User: What is the target, and what is its binding site like?

Model: It is a bacterial transcriptional regulator of the TetR family. The site is mostly helical, with many aliphatic and aromatic side chains and several acidic ones.

User: Here is the target sequence: MSAKDKRRRILDAAVQVFSRNGFFNSKVAHVAREAGVADGTIYLYFKNKEDLLIQVFIDTMETALSKQQAALEGITDPVEKLQSFIHVHFDVVKATPNLAEVLTVELRQSSKFMRGSDLRLFGQYLGVIARIIEEGQEIGVFSRLVNPRTGARAVFGALDELQLEWATSDPAQPVSEVCGNLVELLLNGLRAR

The starting design is a 63-residue minibinder with two helices: GDDDDARRTLARAFAALAFGYRALMRLRRLREEDDDEETRRRRETALSLISYGLSRYVSIMNS

How should I read your answers?

Model: All structures and binding effects come from computer models, untested by experiment. Each variant is compared with the working design, the best so far. Mutated residues belong to the binder, and the residues they touch belong to the target.

User: Binder L17 rests against target F57, T60 and M61, R42 grazes E106, and Y52 touches T96. Is L17→I with R42→E and Y52→I favourable or unfavourable for binding?

Model: Strongly unfavourable, by prediction, with no reliable pose. Isoleucine's branching may fit poorly at 17, or E42 may repel target E106, but the effects cannot be separated.

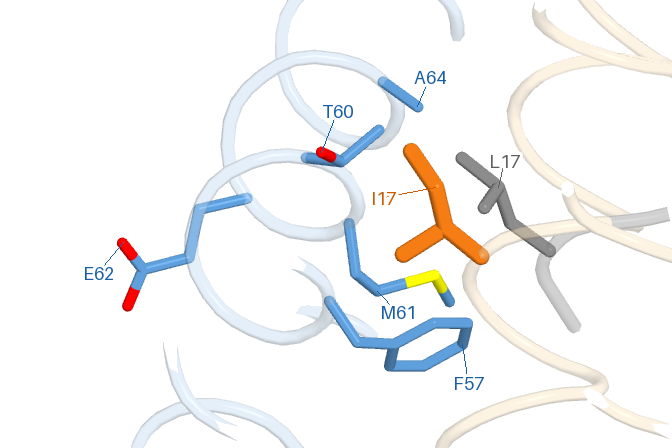
L17→I overlaid on the earlier pose near target F57, T60 and M61, with the old side chain gray, the new one orange and target residues blue. Throughout, dashed lines are the polar contacts of just the one model drawn; the text counts only contacts that most of the models share.

User: L10 touches K67, L17 sits by F57, T60 and M61, and R28 forms a salt bridge with D118. Do L10→S, L17→F and R28→Q give the target a stronger partner?

Model: No, a weaker one is predicted, and its placement is uncertain. Glutamine cannot keep the salt bridge and serine offers little packing surface, so either could contribute.

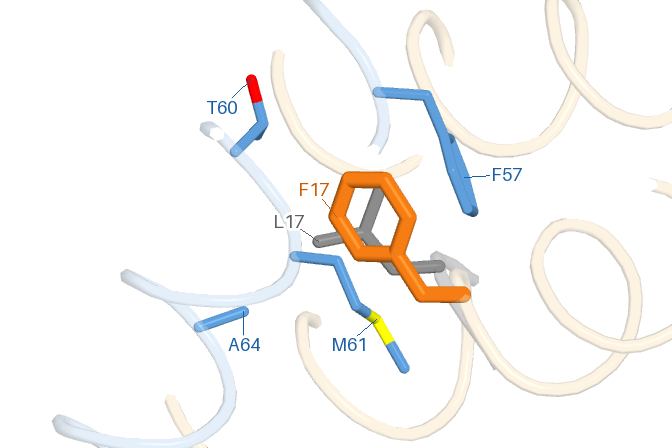
L17→F with target F57, T60, M61 and A64.

User: A18 skims M61, H89 and Y125, R26 lies against E106, and S55 hydrogen-bonds to the backbone of S19. Should I worry that A18→M, R26→L and S55→A might wreck binding?

Model: No, they are predicted to enhance it, and this becomes the working design. M18 meets M61 and Y125, L26 adds L103, and A55 still touches S19. Binder R42 also gains a salt bridge with E106. Extra hydrophobic packing plausibly outweighs the lost hydrogen bond.

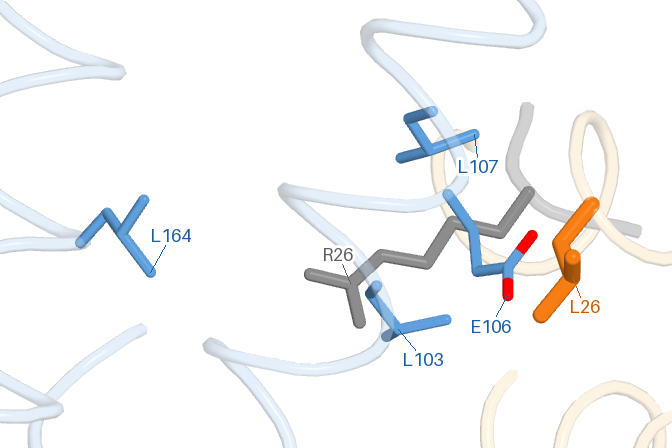
R26→L with target L103, E106 and L107.

User: L10 contacts K67 and Q68, I50 contacts L53 and F57, and Y52 contacts T96. Is the variant with L10→M, I50→T and Y52→F an improvement?

Model: No, a large step backward in the prediction. All keep their neighbours and F52 adds L99, so the contacts do not explain it. Polar threonine may be a poor match for hydrophobic L53 and F57.

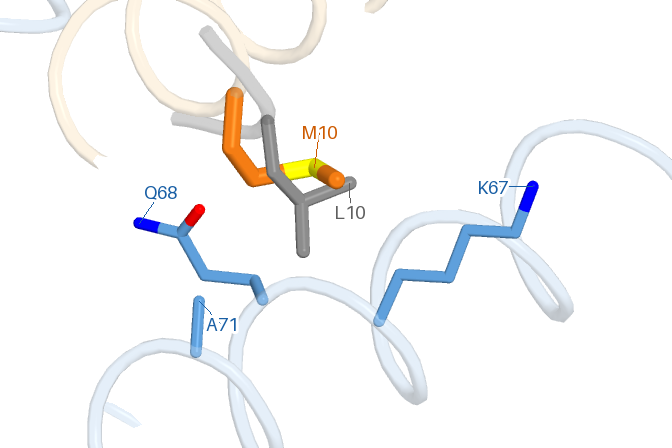
L10→M with target K67, Q68 and A71.

User: Y21 sits among F57, M61, L121 and F122, hydrogen-bonding to the F122 backbone. E32 and R56 have no stable partners. Would Y21→L, E32→R and R56→M help or hurt?

Model: Help, the models say, so the working design takes all three. L21 retains F57, L121 and F122, M56 reaches T96, and R32 stays free. Binder R41 now pairs with E106. Leucine may fit this oily patch more comfortably, though no mutation earns the credit alone.

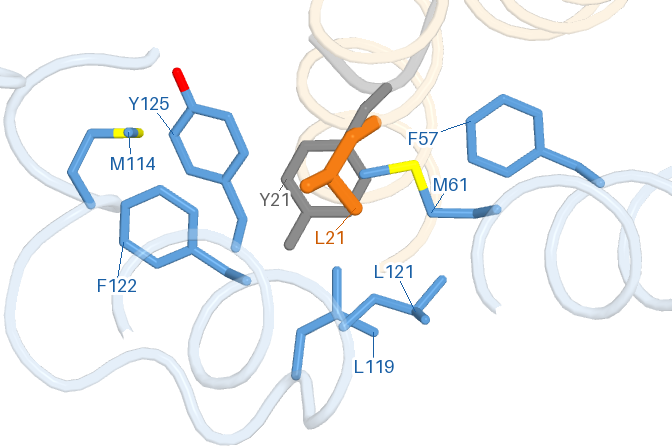
Y21→L with target F57, M61, L121 and F122.

User: G20 just brushes F57, L26 touches E106, and R29 lies against F113. Are G20→K, L26→Y and R29→D favourable?

Model: They are predicted to be very unfavourable, and no convincing complex emerges. Lysine may crowd F57, while aspartate brings negative charge toward target E106.

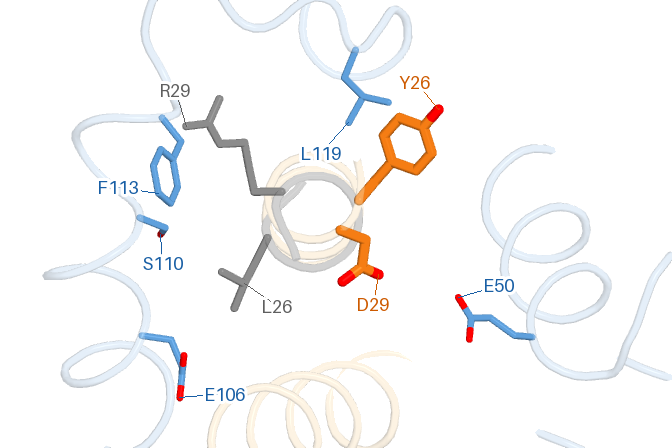
R29→D and L26→Y overlaid on the earlier pose, with target E106, S110 and F113.

User: L17 and L21 share target F57, and R29 touches F113. Do L17→M, L21→Y and R29→Y make a stronger partner?

Model: No, a much weaker one is expected, without a dependable pose. Tyrosine at 21 was compatible with the starting interface, so its return alone may not explain the loss.

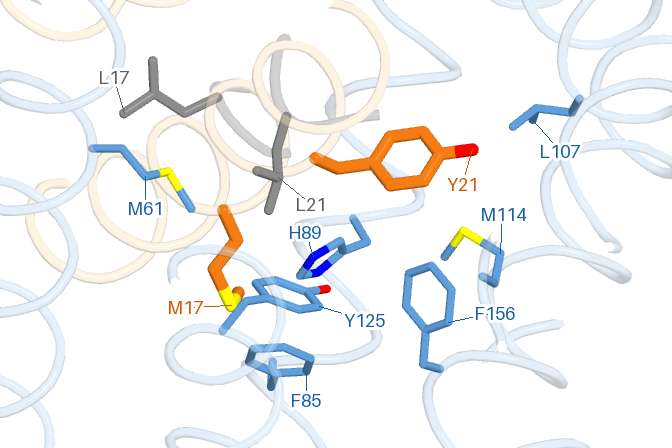
L21→Y and L17→M overlaid on the earlier pose, with target M61, H89 and Y125.

User: F19 nestles against V92, V93, L99 and L103, L21 against F57, L121 and F122, and L26 against E106. Should I be concerned about F19→L, L21→I and L26→K?

Model: Yes, binding is predicted to worsen sharply, with no settled pose. Leucine may underfill the aromatic ring's space, and isoleucine changes the shape at 21.

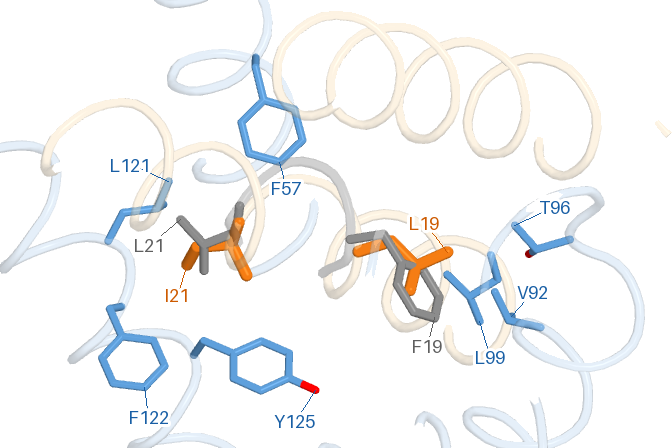
L21→I and F19→L with target F57, V92, L99 and F122.

User: L21 has those same neighbours, R41 pairs with E106, and Y52 only grazes T96. Do L21→N, R41→E and Y52→V improve on the working design?

Model: No, the modelled result is far poorer and the pose unresolved. Likely costs are a polar amide among hydrophobic residues and a salt bridge turned into repulsion.

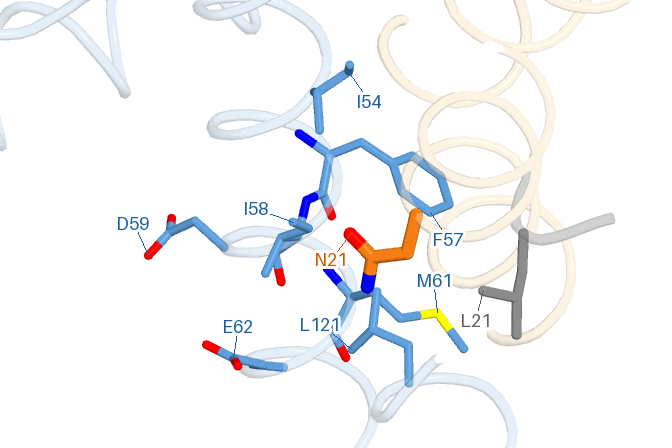
L21→N overlaid on the earlier pose, with target F57, M61 and L121.

User: L10 touches K67 and Q68, R43 forms a salt bridge with E50, and M56 touches T96. Would L10→Q, R43→K and M56→K help or hurt?

Model: Neither, really; predicted binding is about level, and the working design stays. Q10 keeps K67, while neither lysine finds a steady partner. Binder R31 picks up E50, perhaps compensating for the lost bridge.

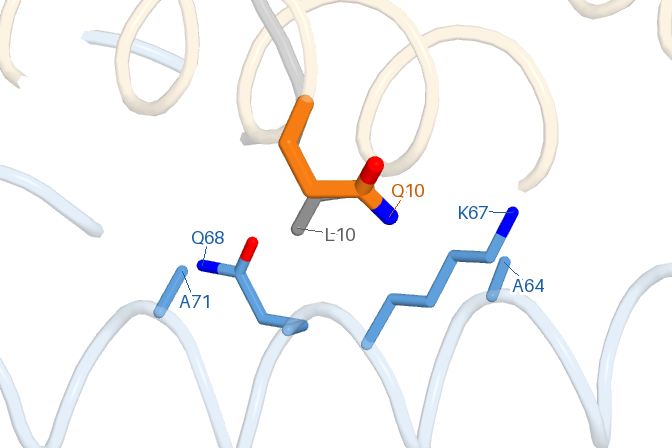
L10→Q with target K67, Q68 and A71.

User: A16 lightly touches V92, S51 hydrogen-bonds to the backbones of F18 and F23, and L54 lies on V56, F57 and T60. How do A16→N, S51→H and L54→D affect binding?

Model: Very unfavourably, by prediction, leaving no trustworthy pose. Histidine is probably too large for serine's niche, and aspartate would put charge against a largely nonpolar surface.

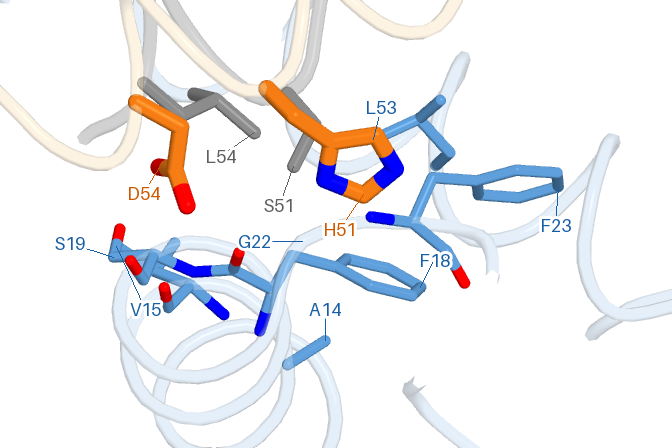
L54→D and S51→H overlaid on the earlier pose, with target F18, S19 and F23.

User: F14 contacts M61, A64, L65, Q68 and Y125. L17 contacts F57, T60 and M61, and R22 touches L107 and pairs with D160. Do F14→W, L17→E and R22→K give a stronger partner?

Model: No, a far weaker one is predicted. W14 shifts toward L72, F85 and V128, and both it and E17 hydrogen-bond to Q68. K22 keeps D160 and hydrogen-bonds to Q163. These new bonds apparently cannot repay the lost packing, including W14's on Y125 and E17's on F57.

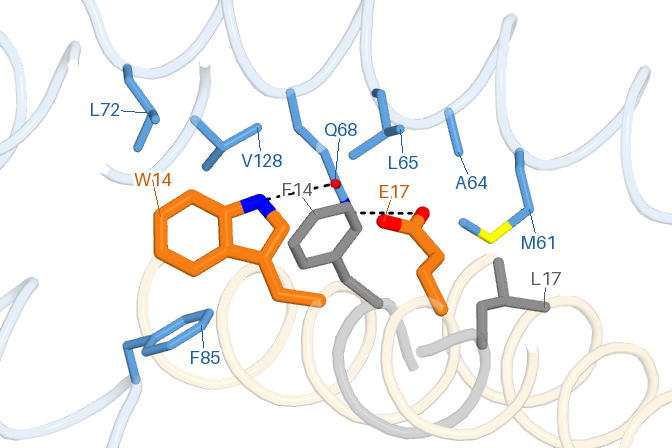
F14→W and L17→E with target M61, Q68, L72 and F85.

User: R29 touches F113, L49 touches V102, and V58 touches S19. Could R29→H, L49→M and V58→I damage binding?

Model: Yes, it is expected to suffer badly, and the binder has no clear placement. The changes look modest, and the earlier contacts do not reveal why.

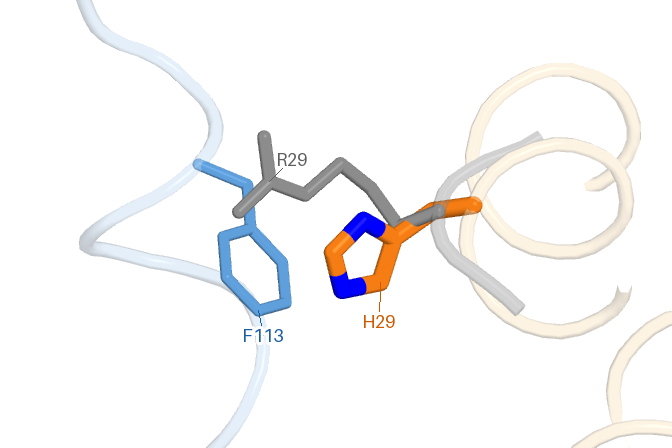
R29→H overlaid on the earlier pose, with target F113.

User: A15 faces V88, H89 and V92, L27 touches I54, and E44 touches F24. Are A15→W, L27→A and E44→M an improvement?

Model: No, a major predicted setback, with no credible pose. Tryptophan probably overfills the space at 15, while alanine may fall short of I54.

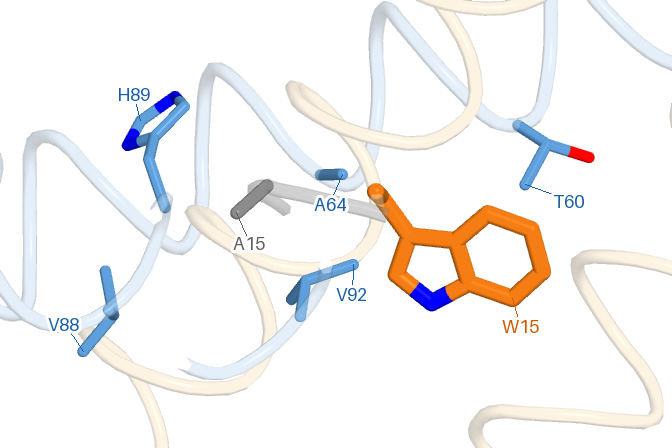
A15→W overlaid on the earlier pose, with target V88, H89 and V92.

User: A15 faces that same patch, while R22 and R42 form salt bridges with D160 and E106 respectively. Would A15→L, R22→H and R42→K help or hurt?

Model: Hurt considerably, according to the models, which find no firm pose. Histidine is short and mostly uncharged, so it likely loses D160. Leucine may also be too long for position 15.

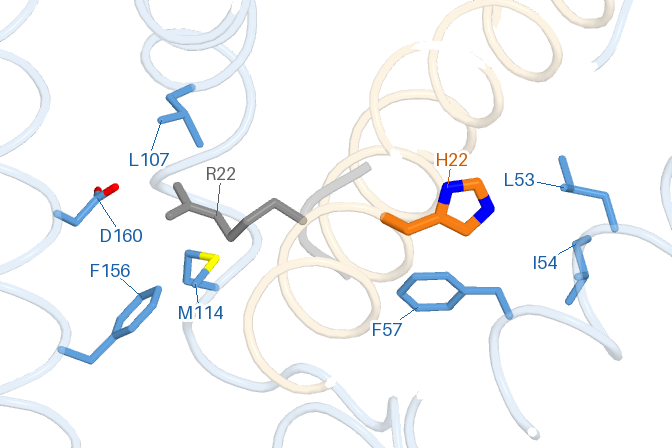
R22→H overlaid on the earlier pose, with target L107, F156 and D160.

User: M25 contacts M114, L119 and F122, L47 contacts F23, F24, E50 and L53, and Y52 skims T96. Are M25→R, L47→S and Y52→H favourable?

Model: They are computed to be strongly unfavourable. R25 loses L119, S47 keeps only F23, and H52 meets L99. Shrinking 47 and adding charge at 25 probably weaken hydrophobic packing.

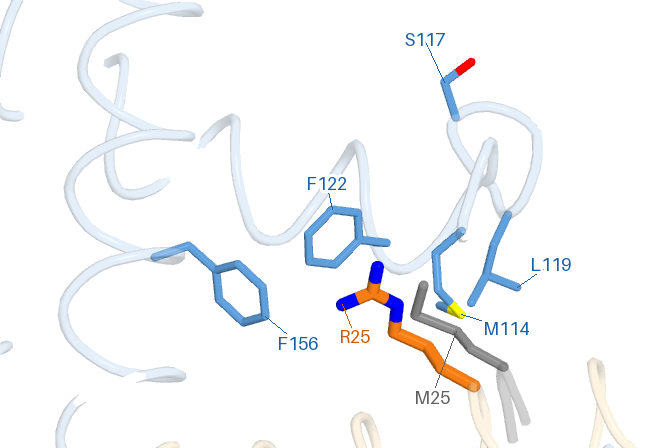
M25→R with target M114, L119 and F122.

User: M18 lies against F122 and Y125, L21 against F57, L121 and F122, and A55 against S19. Do M18→L, L21→G and A55→S make a stronger partner?

Model: No, a much weaker one in the prediction, with its position undetermined. Glycine removes the side chain at 21 and may also loosen the helix.

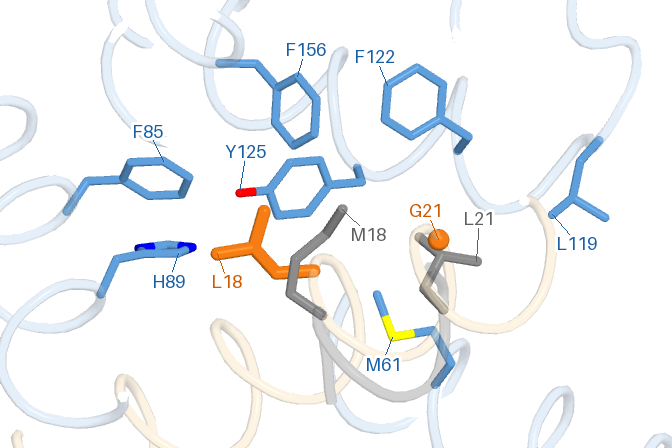
M18→L and L21→G overlaid on the earlier pose, with target M61, F122 and Y125.

User: A15 touches V88, H89 and V92, while R40 and G53 have no lasting target contacts. Should I worry about A15→V, R40→E and G53→Y?

Model: No, binding is predicted to improve, and this becomes the working design. V15 adds F85, Y53 rests against T96 and hydrogen-bonds to it, and E40 stays free. Valine may fill a space too tight for leucine or tryptophan, but Y53 could equally drive the gain.

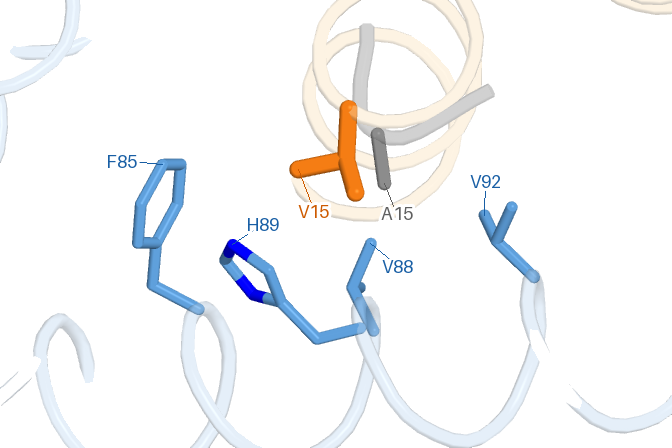
A15→V with target F85, V88, H89 and V92.

User: Which design comes out best overall?

Model: That last variant, with a confidently modelled interface and predicted binding far better than the start. It carries A15→V, A18→M, Y21→L, R26→L, E32→R, R40→E, G53→Y, S55→A and R56→M.

Its sequence is: GDDDDARRTLARAFVALMFGLRALMLLRRLRREDDDEETERRRETALSLISYYLAMYVSIMNS

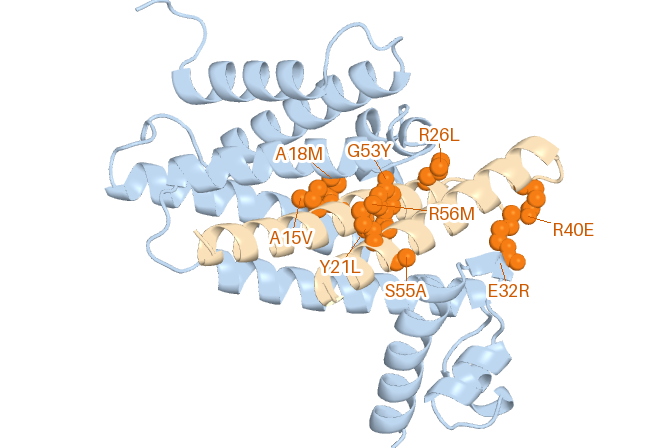
The final complex, with the target pale blue, the binder pale orange and side chains that differ from the start as orange spheres.

User: What does this target want from a binder?

Model: The predictions favour a closely fitted hydrophobic first helix, although grouped mutations make each preference tentative. Binder F14 and F19 supply aromatic rings, V15 a compact branch by target V88, and M18 a flexible chain against Y125. L17 and L21 cover target F57, and M25 and L26 extend the packing.

On the second helix, they favour hydrophobic L47 and I50, small S51 bonding to the target backbone, nonpolar L54, and Y53 at target T96. Binder arginines 22, 28 and 42 complement target D160, D118 and E106, while positions 10, 43 and 56 seem more tolerant.

The models argue against bulk at 15 or 51, polar or charged replacements at 17, 21, 25, 47, 50 and 54, and acidic side chains near target E106.